Biochemist: The target is a DUF2007 domain-containing protein from Bacteroidota: MEENEDYKRIYTGPTVIIKMLQSHLEEVDIYPIVKDNLSSGTWGGFGGVPGMIQLFVHRDEYDKAEKIVEDVLKNMESE

The starting antibody Fv, numbered sequentially along each chain, is: VH: QVQLVQSGAEVKKPGASVKVSCKASGYIFDTDRLHWVRQAPGQGLEWMGEILLSVGLVNYNEKFNTRVTMTRDTSTSTVYMELSSLRSEDTAVYYCVLGRKDDDGDRLLYWGQGTTVTVSS VL: DIQLTQSPSFLSASVGDRVTITCSASTSSNSFEWYQQKPGKAPKLLIYTVSNLHSGVPSRFSGSGSGTEFTLTISSLQPEDFATYYCHQYYGGLPTFGQGTKLEIK

Co-folded model of the target and the binder:
Amino acid sequence: MEENEDYKRIYTGPTVIIKMLQSHLEEVDIYPIVKDNLSSGTWGGFGGVPGMIQLFVHRDEYDKAEKIVEDVLKNMESE
Amino acid sequence: QVQLVQSGAEVKKPGASVKVSCKASGYIFDTDRLHWVRQAPGQGLEWMGEILLSVGLVNYNEKFNTRVTMTRDTSTSTVYMELSSLRSEDTAVYYCVLGRKDDDGDRLLYWGQGTTVTVSS
Amino acid sequence: DIQLTQSPSFLSASVGDRVTITCSASTSSNSFEWYQQKPGKAPKLLIYTVSNLHSGVPSRFSGSGSGTEFTLTISSLQPEDFATYYCHQYYGGLPTFGQGTKLEIK
């Protein structure tokens, strides 16, 4: 991650969702930073344990990115 | 009209946790967020975090990120805020607030009655 | 580094006076609101999106500003306007409030 504290965490979740969010954000020229903080290392963390992958965006882009993230998540949760 | 009704006053010792509830009634939009804002005696307003009611996405003020947890129970239309490792500085009135962020700005439209949390030995 | 600074912190004025409260933001945003709080009560929304009056707010209240400087004006102060006033901004995932302006009537 860049040494700038102007980045804000916008989502934490599994890789599949992170990749989907990245794709939608990049369509509007928002390039988030992905941080994989999986520190488990146990047997149980391997095959089905969701990684604690964090998605960060610059604060200047946060408000626009947040709307995109909310829309994507809402469409996945439909009903 | 939306109404927000909060749980009653709490007295806690340093190091304990408090969990405040906020029950919402009325029509809630899919894009509405429930915020928590606190006010220490004689002080201003301090935003603690928010939860997007439709999907449960949280956004915490980094000041509280390691100590605050916000959750929802959609079956009872209730949101919870839990603050751990309490200190005397956490003595405050805690408000839940329904916010609507759209083209018309970030409007904090409906406020609960407040919950007084007192942290003392 | 997102901050809102209100001026003045305390204001004393007479009924009928025109009063102006200012708020200086560390960053620019169109999401800018004013709230009124009376003792022992939760705040109430007055102005949203810089200059729009919330439903039921008396027309003596108005908001203006652009960039990083914003004002709340009460054109003819009434006895019920004794309160603390807060500006509010949303930017970069952080709603922030100014420190408040306590309005007292002489």

How does it sit?

Structural biologist: Heavy R33 and K101 form salt bridges with the target's helical E66, R33 also reaching E70, while heavy D30 pairs with target K74. In CDR-H2, heavy L52, V55 and L57 cover a patch spanning target Y11, E70, L73, K74 and E77, and heavy N59 hydrogen-bonds to target K8. Light Y90, Y91 and G92 in CDR-L3 meet target R59, D60, D63 and E66. All structures and binding effects here are computed predictions, not measurements.

Biochemist: Does heavy L57W + light Y91F bind more tightly or more loosely?

Structural biologist: Far more loosely, by prediction, with no reliable pose. Heavy L57 lies against target Y11 and L73, where tryptophan may be too bulky, and phenylalanine lacks the hydroxyl light Y91 can offer target D60. Either could be responsible.

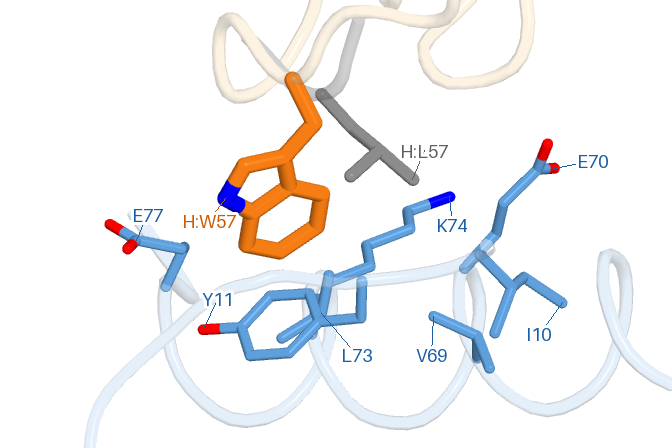
Heavy L57W on the earlier pose near target Y11 and L73, with the old side chain gray, the new orange and target residues blue. In every panel, a dashed line is a polar contact in that particular model; only those that persist from model to model count as bonds in the text.

Biochemist: Is heavy R33F + light Y91V tighter than the working design?

Structural biologist: No, predicted binding is much weaker, and the placement is uncertain. Phenylalanine cannot reproduce heavy R33's salt bridges to target E66 and E70, nor valine light Y91's hydrogen bond to target D60.

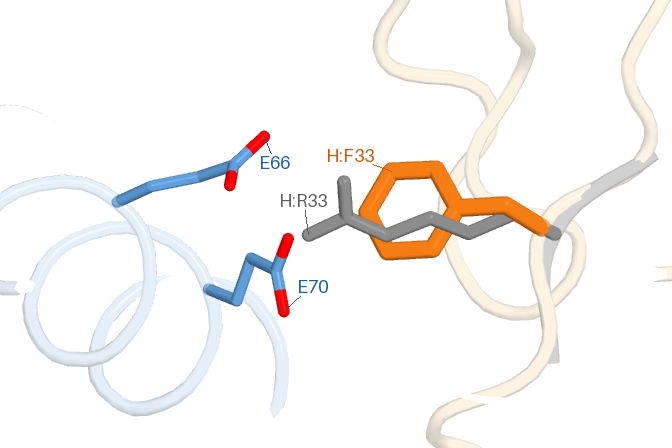
Heavy R33F on the earlier pose, with target E66 and E70.

Biochemist: What does heavy T31S + light L94Q do to affinity?

Structural biologist: Predicted affinity increases, so this becomes the working design. Heavy 31 in CDR-H1 has no lasting target contact with either side chain, and light 94 only grazes target R59 before and after. The contacts don't explain the gain.

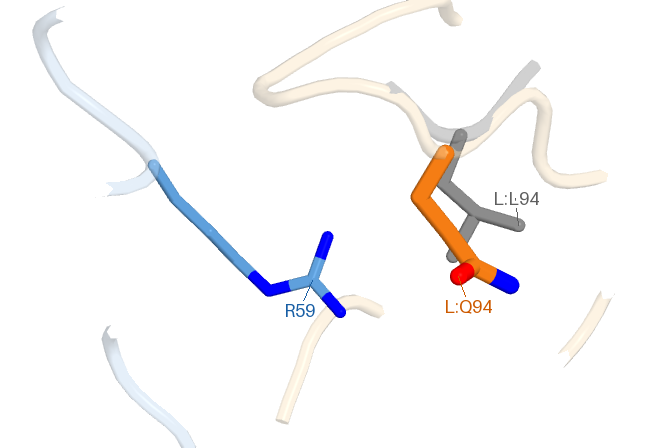
Light L94Q beside target R59.

Biochemist: With heavy S54I + light G93Y, does binding drop?

Structural biologist: Yes, it is predicted to drop steeply, leaving no dependable pose. Heavy S54 skims target E77, and light G93 skims target K8, R59, Y62 and D63. Larger side chains might not fit this arrangement, though I can't separate their effects.

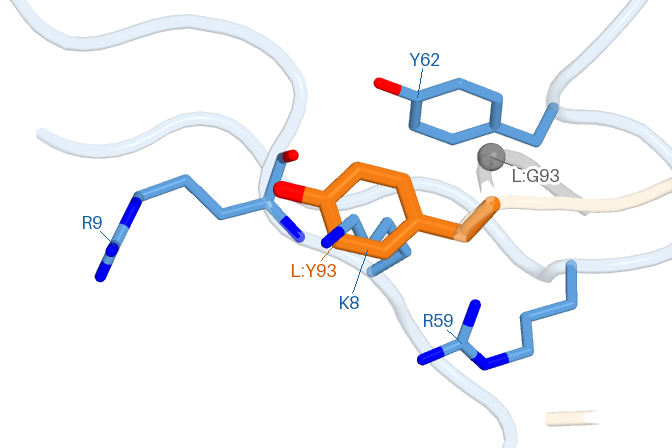
Light G93Y on the earlier pose, with target K8, R9, R59 and Y62.

Biochemist: Would heavy V55T + light G93T hold the target more firmly?

Structural biologist: No, much less firmly in the prediction, and the pose is unresolved. Heavy V55 rests on target L73, K74 and E77, so threonine puts a hydroxyl into a partly greasy contact. At light 93 it adds branching where glycine has no side chain.

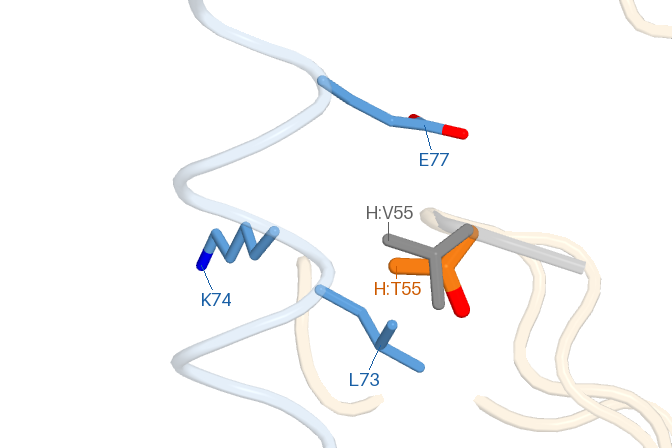
Heavy V55T on the earlier pose, with target L73, K74 and E77.

Biochemist: Does heavy N59Q + light G93Y leave binding unchanged?

Structural biologist: Yes, predicted binding is about the same, and the working design stays. The pose shifts, however. Heavy 59 trades target K8 for hydrogen bonds to R9 and the I10 backbone, while light Y93 settles against target E3 and F56. Heavy E62 gains a salt bridge to target R9, and heavy R33 loses its bridge to E70. Tyrosine at light 93 can apparently be accommodated in this context.

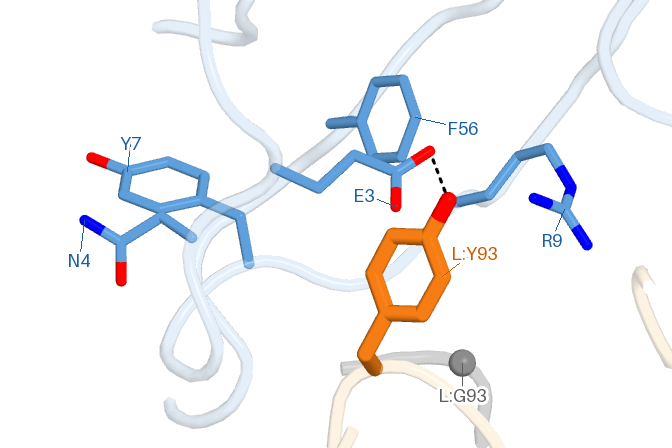
Light G93Y with the old binder laid onto the new pose, near target E3, R9 and F56.

Biochemist: Is heavy L34M + heavy D106L tighter or looser?

Structural biologist: Tighter, as modelled, and both substitutions are carried forward. Neither position, in CDR-H1 and CDR-H3 respectively, contacts the target steadily, so the effect is presumably indirect. Heavy L57 now reaches target V69, and salt bridges link heavy E62 to target R9 and heavy K101 to target D63. Hydrogen bonds from light Y90 to target E66 and light G92 to target D63 disappear.

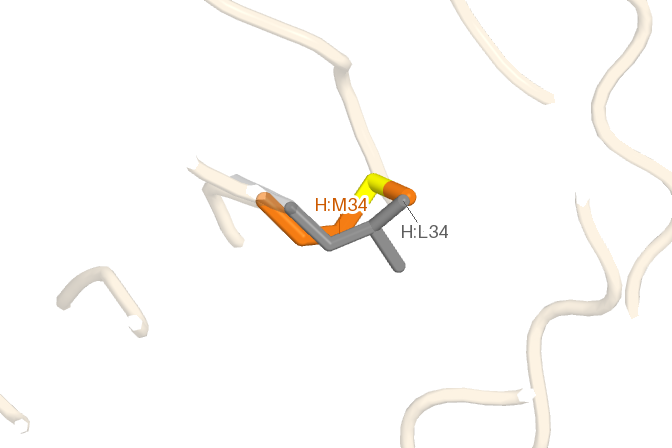
Heavy L34M, with no target residue close enough to be drawn.

Biochemist: Does light Y90R + light Y91E bind more tightly than that?

Structural biologist: No, computed binding is far weaker. Light Y90 lies against target D63 and hydrogen-bonds to it; arginine instead bridges to D63 and E66. But light E91 gives up the tyrosine's contacts with target R59 and D60, perhaps repelled by D60, and heavy K101 loses target D63. New salt bridges need not improve an interface.

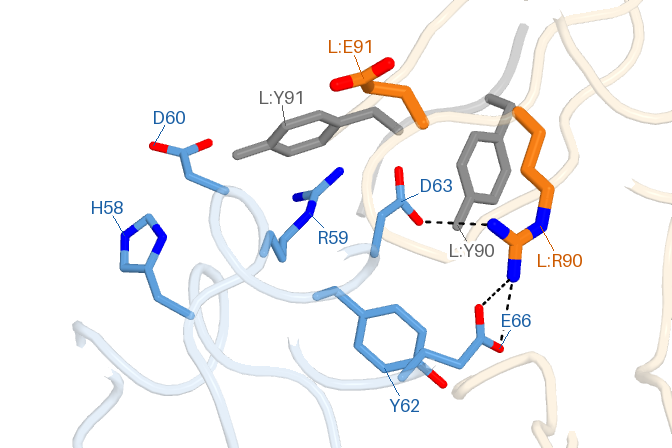
Light Y90R and Y91E with target R59, D60, D63 and E66.

Biochemist: How does heavy D30E + light G92S affect affinity?

Structural biologist: Predicted affinity decreases sharply. The longer heavy E30 touches target K74 but loses the salt bridge, suggesting that reach matters alongside charge. Light G92 bonds to target R59 through its own backbone; serine instead bonds to R59's backbone and presses against R59 and Y62. The link between heavy Y60 and target K8 also goes.

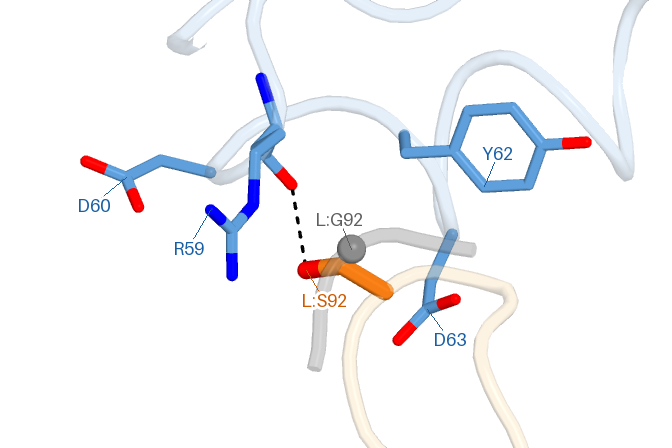
Light G92S with target R59, D60, Y62 and D63.

Biochemist: Does binding fall with light Y91R + light G93F?

Structural biologist: Yes, a large fall is predicted. Light F93 makes fuller contact with target K8, R59 and Y62 than glycine does, but light R91 keeps no stable contact, possibly because target R59 repels it. Light Y90 also loses its hydrogen bond to target D63.

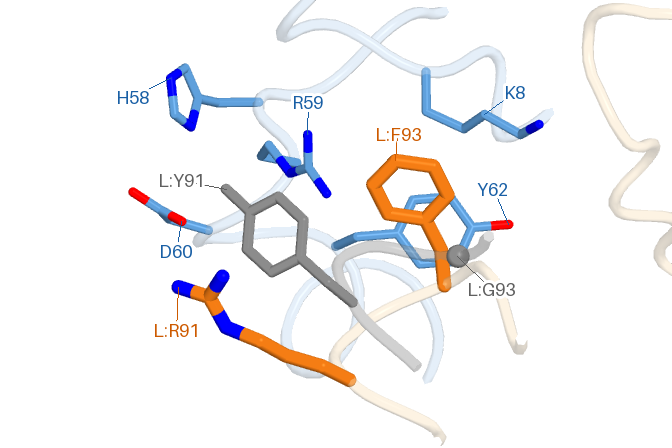
Light G93F and Y91R with target K8, R59, D60 and Y62.

Biochemist: Would heavy L52M + light G92T give a firmer grip?

Structural biologist: No, the modelled grip is less firm. Heavy M52 extends leucine's contact with target E70 to E66, and light T92 touches target E5 while still bonding to R59. But the pose moves, and light Y90 and Y91 stop packing against target D63 and R59, which may outweigh the additions.

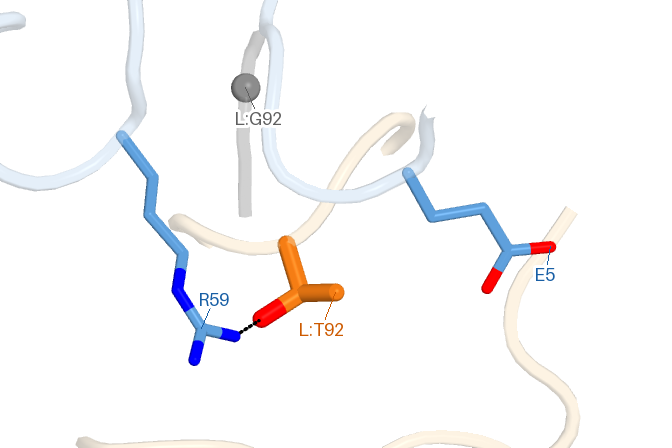
Light G92T with the old binder laid onto the new pose, near target E5 and R59.

Biochemist: Is binding unchanged by heavy N59D + light Y91W?

Structural biologist: No, predicted binding goes far down, without a trustworthy pose. Aspartate might seem to suit target K8, asparagine's partner, but it adds charge against a generally acidic target. Tryptophan at light 91 is larger and lacks tyrosine's hydroxyl for target D60. Neither effect is isolated.

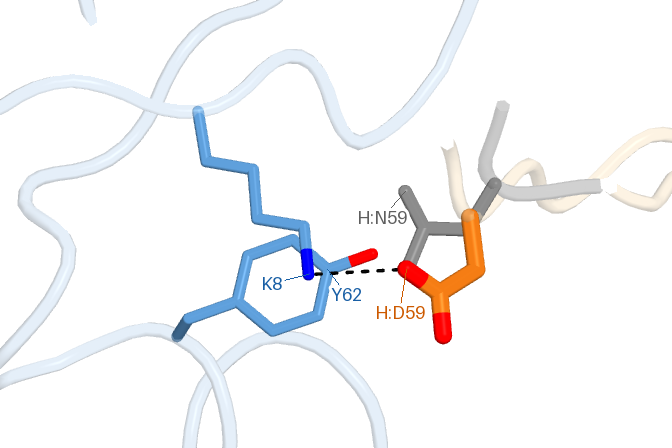
Heavy N59D with target K8 and Y62.

Biochemist: Which way does heavy R33P + light Y90N move binding?

Structural biologist: Much looser, according to the prediction, and no clear pose emerges. Proline removes the charge heavy R33 pairs with target E66 and may distort CDR-H1. Asparagine removes the ring that light Y90 lays against target D63.

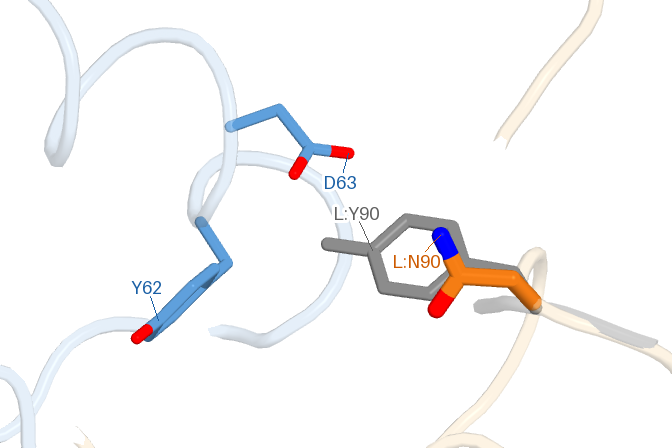
Light Y90N on the earlier pose, with target Y62 and D63.

Biochemist: Does heavy S54G + heavy N59G tighten binding?

Structural biologist: No, binding is expected to be far weaker, and the mutant cannot be placed with confidence. In the working design, heavy S54 hydrogen-bonds to target E70 and heavy N59 to target K8. Glycines delete those side chains and may make CDR-H2 floppier.

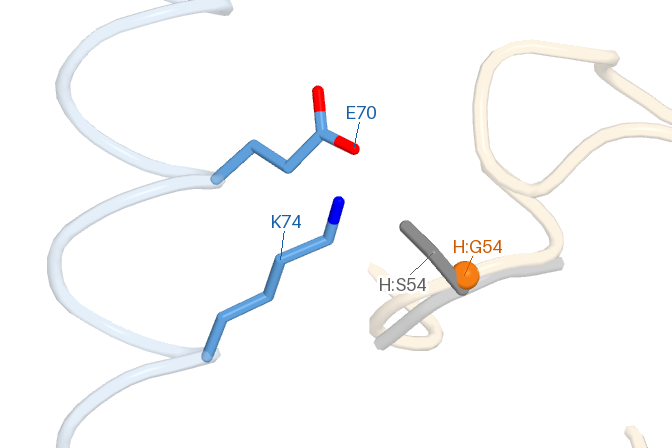
Heavy S54G on the earlier pose, with target E70 and K74.

Biochemist: What is the effect of heavy S54Y + light Y91F on affinity?

Structural biologist: Computed affinity decreases greatly. Heavy Y54 leans on target K74 in place of serine's hydrogen bond to E70. Light F91 keeps the ring against target R59 but loses the bond to D60. Packing survives while polar links vanish, which suggests that one or both links matter.

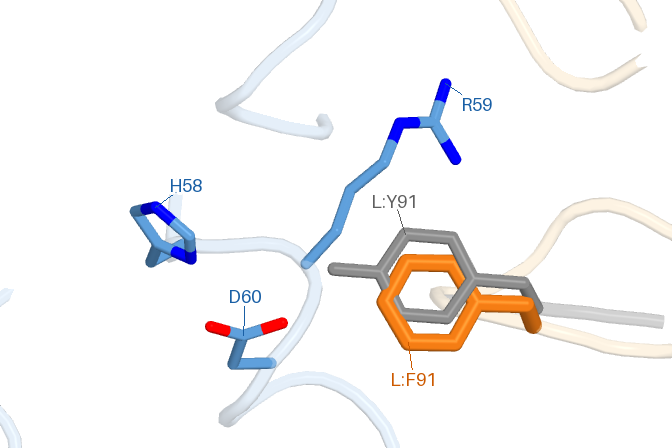
Light Y91F with target H58, R59 and D60.

Biochemist: Does heavy S54R + heavy V55W reduce binding?

Structural biologist: Yes, markedly, in the prediction. Heavy R54 swaps the bond to target E70 for a salt bridge to E77. Heavy W55 keeps target L73 and bonds to E77, but leaves E70 and K74. The pose shifts, separating heavy D30 from target K74 and heavy Y60 from target K8, so the added bulk may displace the binder.

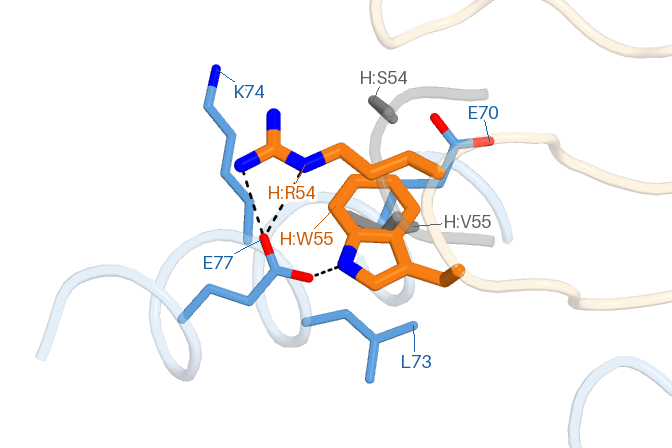
Heavy V55W and S54R with target E70, L73, K74 and E77.

Biochemist: Would heavy D30L + light Y90L hold on more firmly?

Structural biologist: No, the predicted hold is far less firm, and the pose is in doubt. Leucine relieves heavy D30's close approach to the like-charged target E70, but sacrifices its salt bridge to K74. At light 90, leucine cannot make tyrosine's hydrogen bond to target D63.

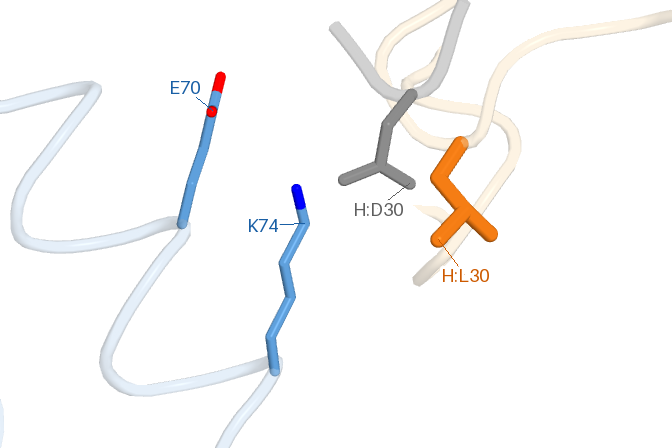
Heavy D30L with target E70 and K74.

Biochemist: Does heavy R33K + heavy V58P leave binding where it is?

Structural biologist: No, predicted binding goes up, making this the working design. Heavy K33 preserves arginine's salt bridge to target E66. Heavy 58 has no persistent target contact either way, and heavy L57 loses target V69. Proline might stiffen CDR-H2, but the contacts don't account for the improvement.

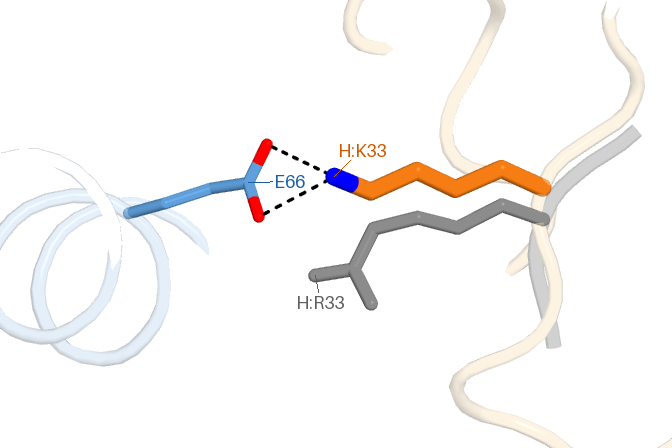
Heavy R33K with target E66.

Biochemist: Which design comes out best overall?

Structural biologist: That one, carrying heavy T31S + R33K + L34M + V58P + D106L and light L94Q. It has a confidently modelled interface and is predicted to bind far better than the start. Its sequence is: VH: QVQLVQSGAEVKKPGASVKVSCKASGYIFDSDKMHWVRQAPGQGLEWMGEILLSVGLPNYNEKFNTRVTMTRDTSTSTVYMELSSLRSEDTAVYYCVLGRKDDDGLRLLYWGQGTTVTVSS VL: DIQLTQSPSFLSASVGDRVTITCSASTSSNSFEWYQQKPGKAPKLLIYTVSNLHSGVPSRFSGSGSGTEFTLTISSLQPEDFATYYCHQYYGGQPTFGQGTKLEIK

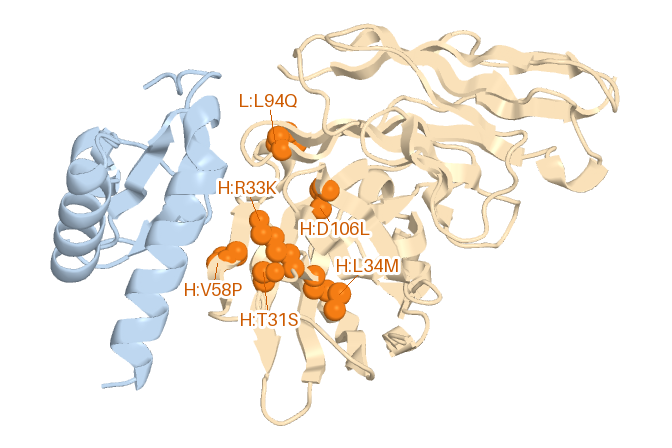
The final complex, target pale blue and binder pale orange, with side chains that differ from the start as orange spheres.

Biochemist: So what does this target want from a binder?

Structural biologist: The predictions favor positive side chains facing its acidic helix, heavy K33 for target E66 and heavy K101 for D63, with a short acid at heavy 30 for target K74. Heavy E62 and R72 add framework salt bridges to target R9 and E77. In CDR-H2, they favor modest aliphatic residues at heavy 52, 55 and 57 over target E70, L73 and Y11, serine at heavy 54 for E70, and an amide at heavy 59 for the target's K8 to I10 strand. In CDR-L3, they favor tyrosines at light 90 and 91, combining packing with hydrogen bonds to target D63 and D60, and glycine at light 92 beside target R59.

Because the substitutions come in pairs, individual preferences remain inferences. The predicted gains come from keeping the interface chemistry while changing residues at or beyond its edge. The predictions argue against removing the charge at heavy 33, replacing the light tyrosines, enlarging heavy 54, 55 or 57, or giving up established hydrogen bonds for extra contact.